A protein surface that mixes lysines with hydrophobic side chains poses a double problem. Its nonpolar groups favor being covered, while its charges are costly to take out of water unless they find a polar partner. A helical site on the DUF3783 domain-containing protein is such a surface, and here it is the target of a 70-residue minibinder. All structures and effects on binding described here are predicted by a model, not measured in a laboratory.

Target sequence: MSFEKINNNNLDKIHDRKCIMLVNFNKKELSLIKNVSNFAGIRDHIILSDKNGENIIRDILDGNISSECENGIKSKSVIFNNTPSTQVNAFLEGLKKVRINRPFTAMVTETSIDWTLNNLIENLVQERNAMSLGKTIEHK

Starting binder: MSDDEAYDISYNRVEQFKENGIKLTLEQLAFMVDLIYDNADKVKAMTFEEFKAYFDESFAEYMKEKEANQ

The two are predicted to dock like this:
């Protein structure tokens, strides 16, 4: 049997749940954002706050969520899992049209799926700070 | 009125427009959500036809004010 079926590219799903995690938005913002997400075709929404900051992303995607964190990061963030880039882009364009202030934005990766929510958001904050200092962004 | 109830009203009104073949732009959607949140008790009591008339009139007024300020 040939081994050429072994594939090392990143087309394999890390977690198959197609969803959007909405972090630290207030209720009125959530009303707008959930509808924008539905318009974009992303109908599975996970609502999170700073109380979820110590949850590991994989556990959140599995539905195992605790609200025990007292030192959670309060930055507003949107985190997609297993979501087509066309739907991600449609969502981001929709946020502009409903005048929601730009949140931090991420896709779950093989690396970040085992991070805590706090670690993921902290990494996004650091990336934005690097861009404001004129450093080359990882994704253009 | 609780935020959960206002959210439910917003979801139901958006679905009512879809069921009646009325497509909302994202600007109309954003305005509708604001309108419902600011007037939830009043909107809750409305029929679909009353709400549609209320939304149409309110959105037209918003658009006039927006154009006057450009």

Each variant is made from the best design so far, called the reference, and compared with it. Swaps always refer to the binder. The first reference is the starting design, which the model cannot place on the target with confidence, so its residues have no assignable contacts.

The first variant, L24Y/L26Y, puts tyrosines in place of a loop leucine and a leucine in helix 2. In silico, the pair should not appreciably alter affinity for the target. Tyr24 grazes the target's Asn35 and Phe39, while Tyr26 lies against its Val36, Phe39, Gly94, Lys97 and Val98. This largely nonpolar patch seems able to accommodate a ring, but with no net gain the reference stays.

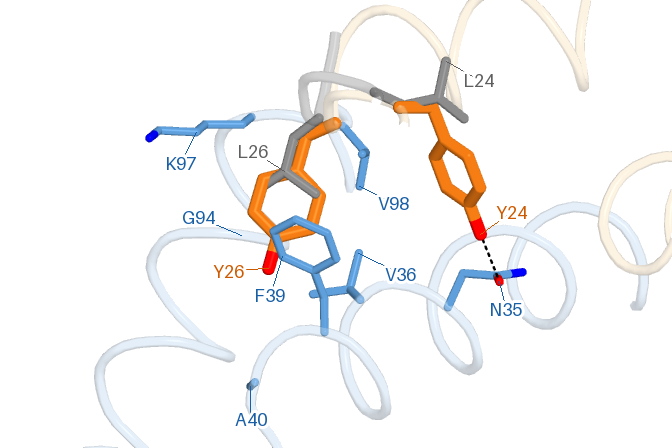
L24Y/L26Y near target Asn35, Val36, Phe39 and Val98, with old side chains in gray, new ones in orange and target residues in blue. Only one of the repeated predictions is pictured each time, with dashes for its possible hydrogen bonds; the text counts only contacts that most of the models share.

L24A/L26S replaces the same two leucines with small residues. Per the model, this probably impairs recognition of the target. No reliable pose emerges. Loss of hydrophobic surface is a plausible cause, though it cannot be assigned to either swap alone.

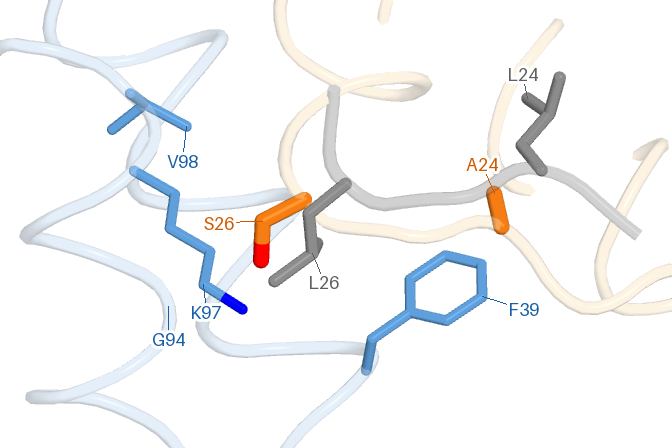
L24A/L26S, with target Phe39, Gly94, Lys97 and Val98.

Y7A/L26A trims Tyr7 in helix 1 and Leu26 in helix 2 to methyl groups. When the pair is evaluated for its effect on binding, the predicted call is unfavorable. The binder's placement remains uncertain, so contacts cannot show which large side chain is missed.

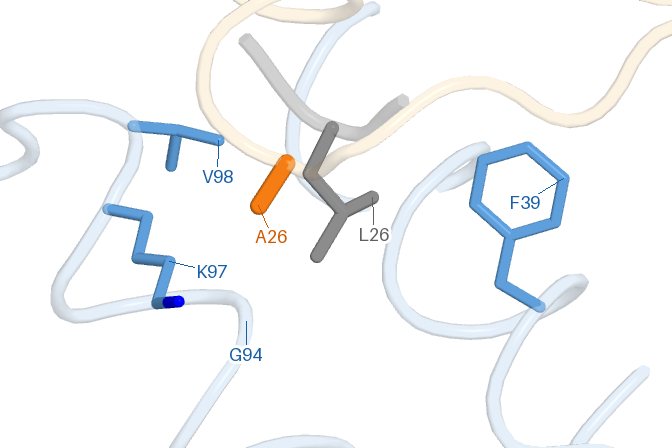
The L26A swap beside target Phe39, Gly94, Lys97 and Val98.

V33Y exchanges a compact, branched side chain in helix 2 for a phenol ring. In silico, the swap should lower affinity. There is again no dependable pose, and crowding by the larger residue is only a conjecture.

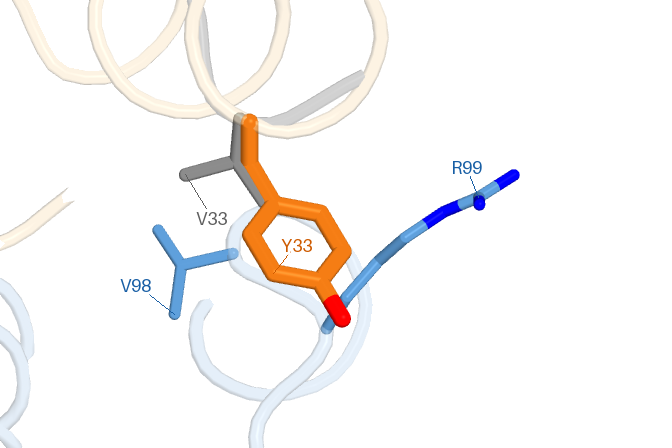
V33Y near target Val98 and Arg99, with the old binder laid onto the new pose.

D4E lengthens an acidic side chain in helix 1 by one methylene group. Per the model, it probably leaves recognition about where it was. Glu4 just brushes the target's Lys27, and since the charge is conserved, the extra reach apparently adds little.

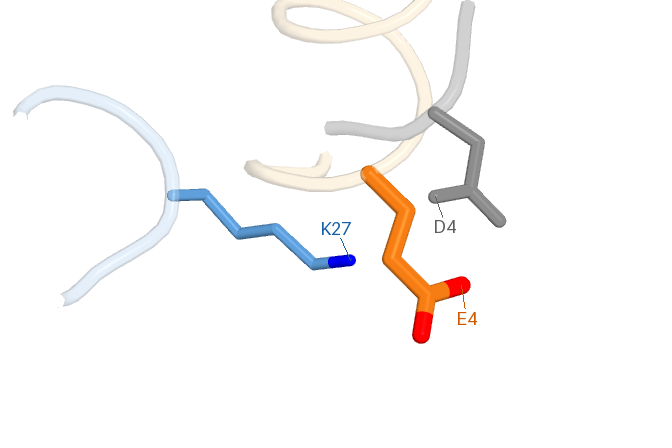
D4E and the target's Lys27.

D34H/Y37S removes a negative charge and an aromatic ring from helix 2. The computed verdict on binding is unfavorable. Histidine is a poor stand-in for a carboxylate, and serine covers far less surface than tyrosine, but without a credible pose neither explanation can be checked.

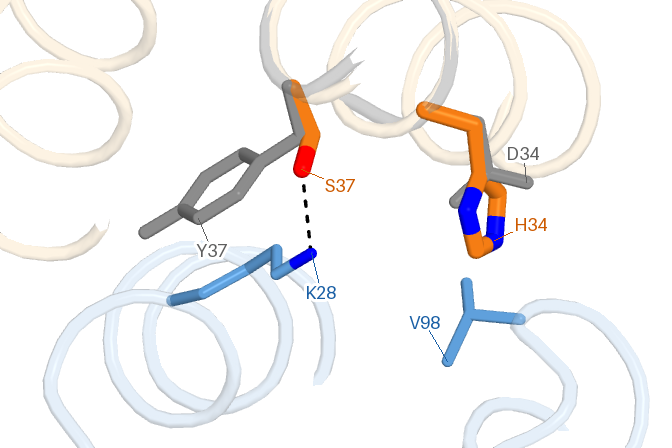
D34H/Y37S near target Lys28 and Val98, with the old binder superimposed on the new pose.

L29M/D34P, also in helix 2, trades leucine for the more flexible methionine and aspartate for proline. In silico, the combination should weaken binding, and the complex stays unresolved. Proline lacks the amide hydrogen needed within a helix, so it may distort this one, although the lost charge or the methionine could also contribute.

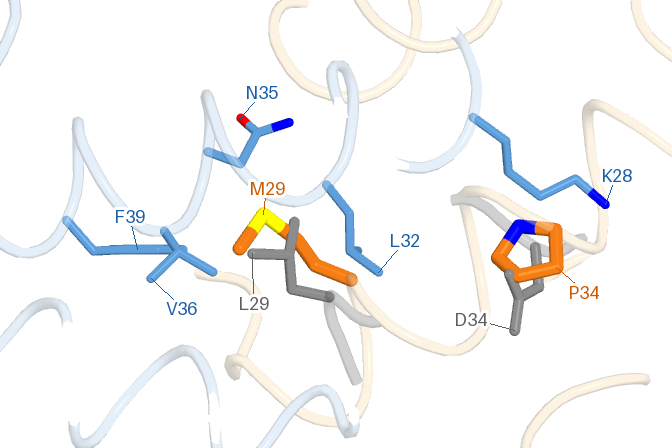
L29M/D34P, with target Lys28, Leu32, Asn35 and Phe39.

L26I moves the branch point of a helix 2 side chain while keeping its size. Per the model, recognition is probably unchanged. The binder still has no well-defined position, and the two isomers presumably offer much the same nonpolar surface.

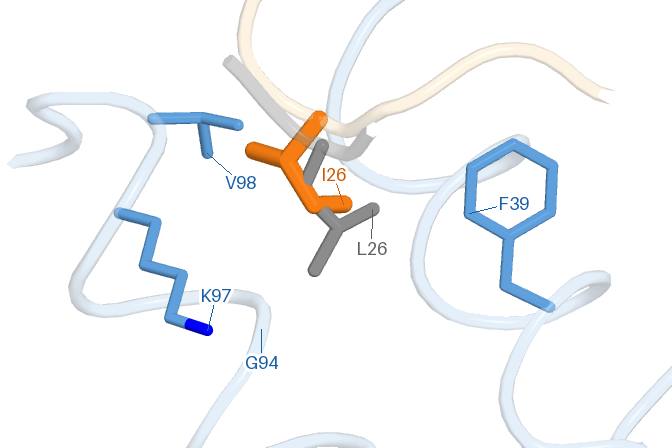
L26I beside target Phe39, Gly94, Lys97 and Val98.

V33W installs the largest aromatic side chain in place of the helix 2 valine. Evaluated for binding, it draws an unfavorable prediction. No contacts can be trusted here, but tyrosine and tryptophan have now both fared worse than valine, which suggests limited room at binder position 33.

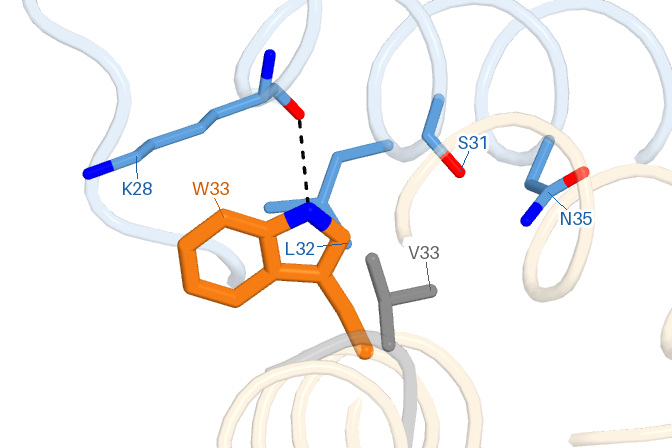
V33W among target Lys28, Ser31, Leu32 and Asn35.

Y11M replaces a rigid ring in helix 1 with a slender, flexible chain. In silico, the swap should raise affinity greatly. The model now places the binder with confidence, and Met11 rests against the target's Ser31 and Lys34. A reasonable inference is that tyrosine fitted poorly here and kept the binder from seating. This variant becomes the reference.

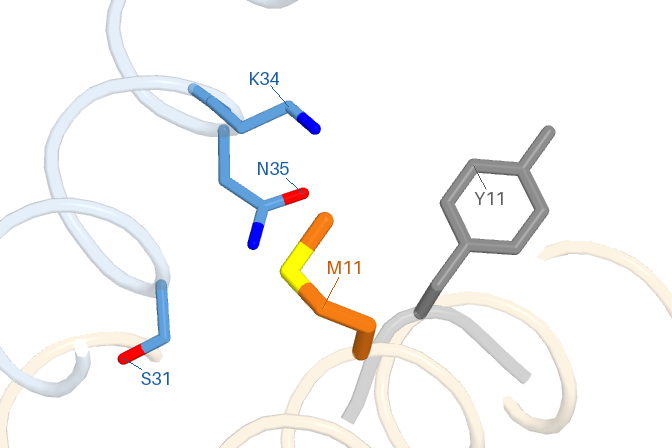
Y11M, with target Ser31, Lys34 and Asn35.

M11D/L29A makes that methionine, the neighbor of target Ser31 and Lys34, an aspartate, and shortens Leu29, which touches target Asn35. Per the model, the pair probably enhances recognition. Asp11 forms a salt bridge with the target's Lys34, and Ala29 still meets Asn35. Elsewhere, the binder's Leu26 gains contact with target Val36, its Val33 reaches target Ser31, and its Tyr37 hydrogen-bonds to the backbone of target Lys27, while its Val14 leaves Asn35. Charge pairing and a closer approach of helix 2 may both help, but their shares cannot be separated. Both swaps pass into the new reference.

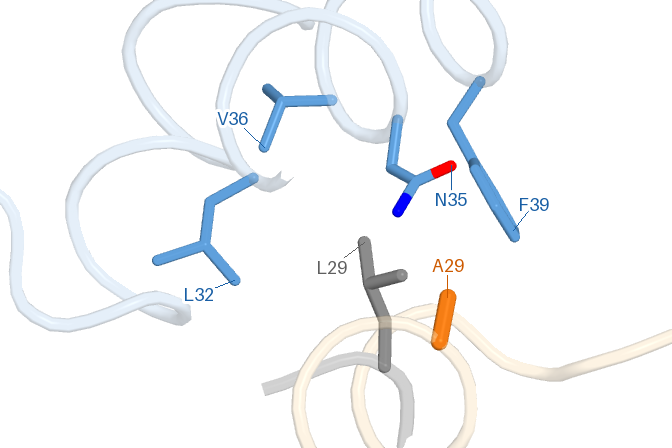
The L29A swap near target Leu32, Asn35, Val36 and Phe39.

D4N/A29L neutralizes Asp4, which forms a salt bridge with target Lys27, and restores leucine where Ala29 meets target Asn35. The predicted effect on binding is strongly unfavorable. Asn4 hardly reaches Lys27, while Leu29 contacts target Leu32 and Asn35. Helix 1 also changes partners: Asp8 pairs with Lys27 as Asp3 leaves it, Asp11 hydrogen-bonds to target Ser31, and Tyr7 gains target Lys28 but loses its packing with target Leu30 and its hydrogen bond to target Lys34. The missing charge, the added bulk or both may shift the binder into a poorer fit. New contacts, evidently, need not mean a better design.

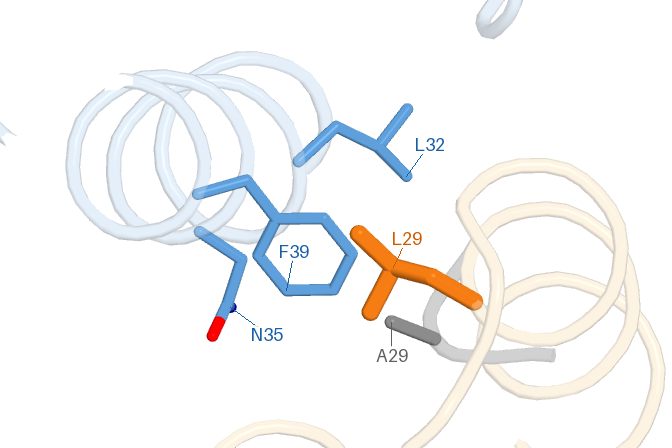
The A29L swap near target Leu32, Asn35 and Phe39.

Y7S removes the ring of Tyr7, which lies across the target's Lys27, Leu30 and Lys34 and hydrogen-bonds to the last of these. In silico, the swap should lower affinity sharply. Ser7 touches only Lys27, and the binder's Tyr37 also loses its packing against target Lys27 and Ser31. Serine keeps a hydroxyl but has little reach, so the ring probably serves both to cover this surface and to keep helix 2 seated beside it.

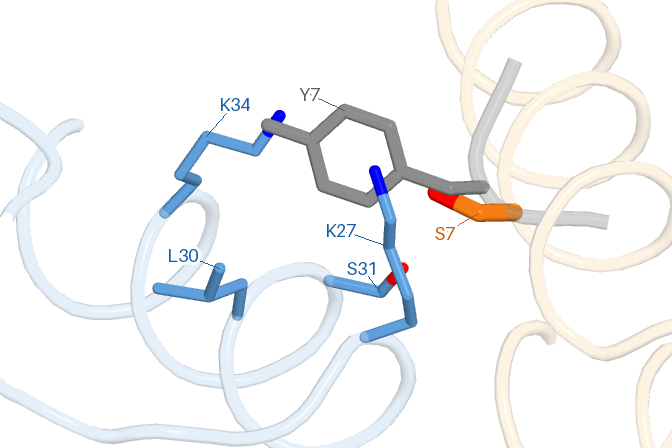
Y7S, with target Lys27, Leu30, Ser31 and Lys34.

Y7M/Y37F puts methionine at the same position and removes the hydroxyl of Tyr37. In the reference, Tyr37 sits against target Lys27, Lys28 and Ser31, hydrogen-bonding to the serine and to the backbone of both lysines. Per the model, the pair probably impairs recognition. Met7 retains only Lys27, and Phe37 touches the two lysines without hydrogen bonds. Given Y7S, the loss of Tyr7 is a likely cause, though this variant alone cannot establish that.

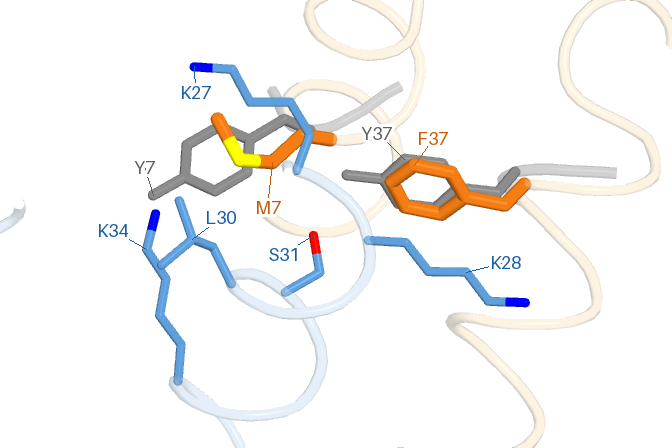
Y7M/Y37F along target Lys27, Lys28, Leu30, Ser31 and Lys34.

D3E/L26P lengthens Asp3, which leans on target Lys27, and puts proline in place of Leu26, which covers target Val36, Phe39, Gly94, Lys97 and Val98. The computed call on binding is neutral, and the reference stays. Glu3 keeps the lysine contact, Pro26 retains only Phe39, and the binder's Ala29 now reaches Phe39 too. The shrunken contact patch does not readily explain this tolerance. Position 26 lies near the start of helix 2, however, where proline is usually easier to accommodate than in the middle.

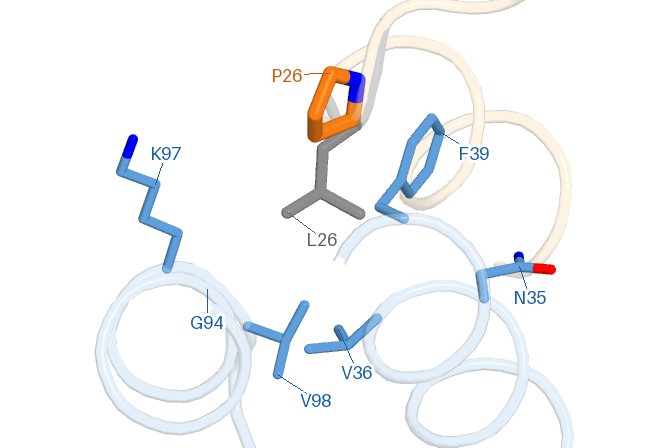
The L26P swap near target Val36, Phe39, Gly94, Lys97 and Val98.

A30W places an indole in helix 2 where the methyl group of Ala30 touches target Val98. In silico, affinity should fall steeply. Trp30 contacts the target's Leu32, Val98 and Arg99, while the binder's Leu26 loses Val98. The ring may act as a wedge, making contacts of its own while holding the surrounding surfaces apart.

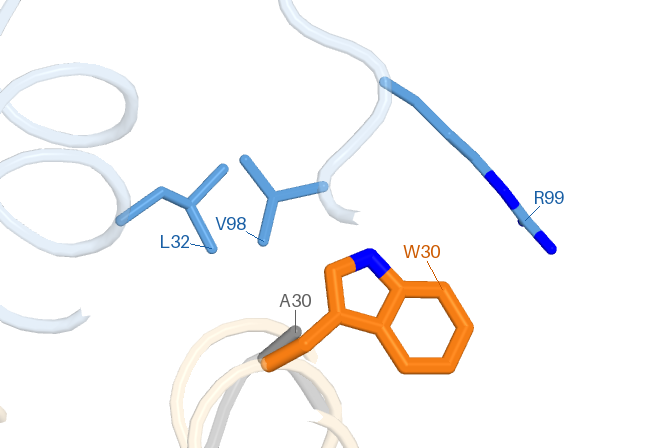
A30W, with target Leu32, Val98 and Arg99.

D4W/D11K replaces the two helix 1 aspartates that form salt bridges with target Lys27 and Lys34, respectively. Per the model, this probably impairs recognition severely, and the binder can no longer be placed reliably. Both charge pairs are forfeited, and Lys11 would bring a positive charge toward a target lysine. Repulsion is therefore plausible, although the bulk of Trp4 may matter as well.

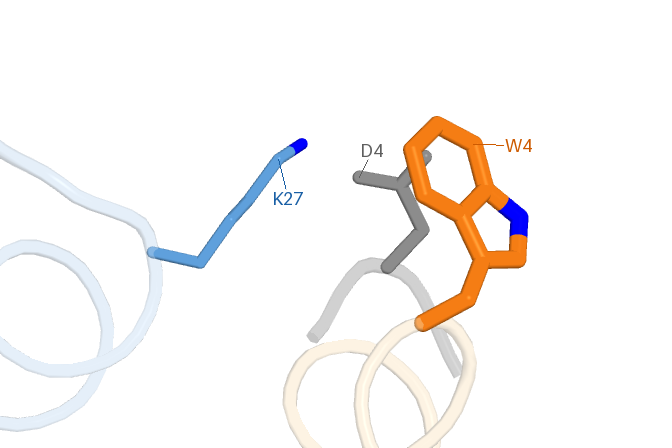
The D4W swap beside target Lys27, with the variant laid onto the earlier design's pose.

V33A/D38A shortens Val33, which nestles among target Lys28, Ser31 and Leu32, and Asp38, a helix 2 residue with no consistent target contact. Evaluated for binding, the pair is predicted to be strongly unfavorable, and the defined pose is lost. A gap left by the valine's methyl groups is the simplest reading, but Asp38 could contribute through longer-range attraction to the target's lysines.

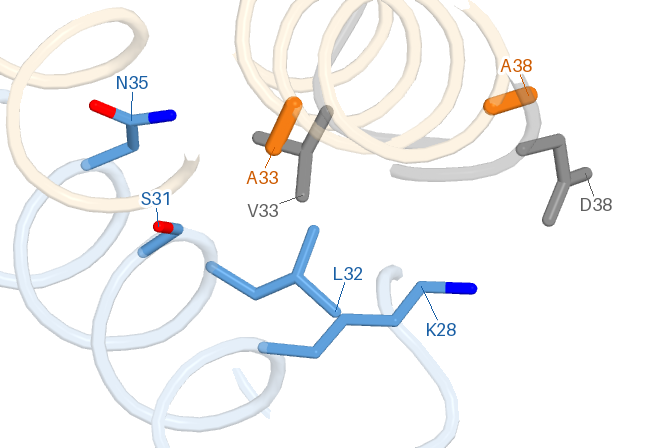
V33A/D38A, with target Lys28, Ser31, Leu32 and Asn35.

Y37F, now alone, takes the hydroxyl from the tyrosine that packs against and hydrogen-bonds to target Lys27, Lys28 and Ser31. In silico, the swap should leave affinity essentially unchanged, and it is not carried forward. Phe37 makes no hydrogen bonds but still touches all three residues. The bonds may do little more than repay the cost of taking the hydroxyl out of water. This result also points to Y7M as the main liability in Y7M/Y37F.

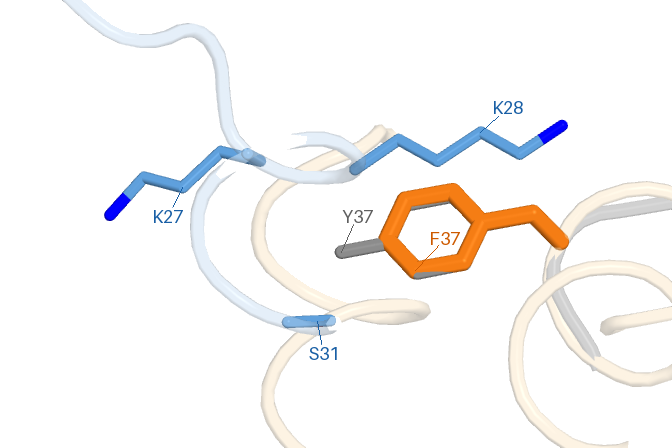
Y37F against target Lys27, Lys28 and Ser31.

The best design overall is the reference established by M11D/L29A. It differs from the start by Y11D/L29A and is predicted to bind far better, with a confidently modelled interface.

Final binder: MSDDEAYDISDNRVEQFKENGIKLTLEQAAFMVDLIYDNADKVKAMTFEEFKAYFDESFAEYMKEKEANQ

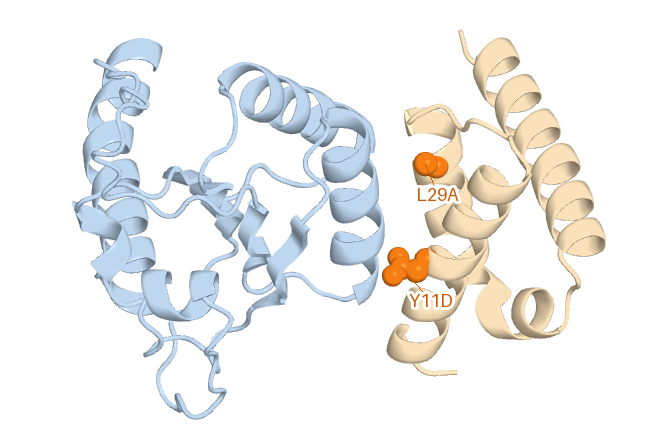
The whole final complex, with the target in pale blue, the binder in pale orange and side chains that differ from the start as orange spheres.

For this target, the predictions favor a binder that meets lysines with carboxylates. The binder's Asp4, Asp11 and Asp34 pair with the target's Lys27, Lys34 and Lys28, respectively, although each was gained or lost only alongside another swap. At binder position 11, the clearest lesson is to avoid tyrosine. The predictions also favor two rings on the binder: tyrosine at position 7, spanning target Lys27, Leu30 and Lys34, and either tyrosine or phenylalanine at position 37.

Along the middle of helix 2, the model prefers compact side chains: valine at 33, alanine at 30 and, on the evidence of paired swaps only, alanine at 29. Binder position 26, facing the patch around target Phe39 and Val98, is more permissive. Variants with tyrosine, isoleucine or proline there hold level with leucine, while those that include alanine or serine fall behind. The changes to avoid, by these predictions, are large aromatics at 30 or 33, removal of the ring at 7, and combinations that strip away the paired acids, set a lysine opposite a target lysine or put proline in the middle of helix 2.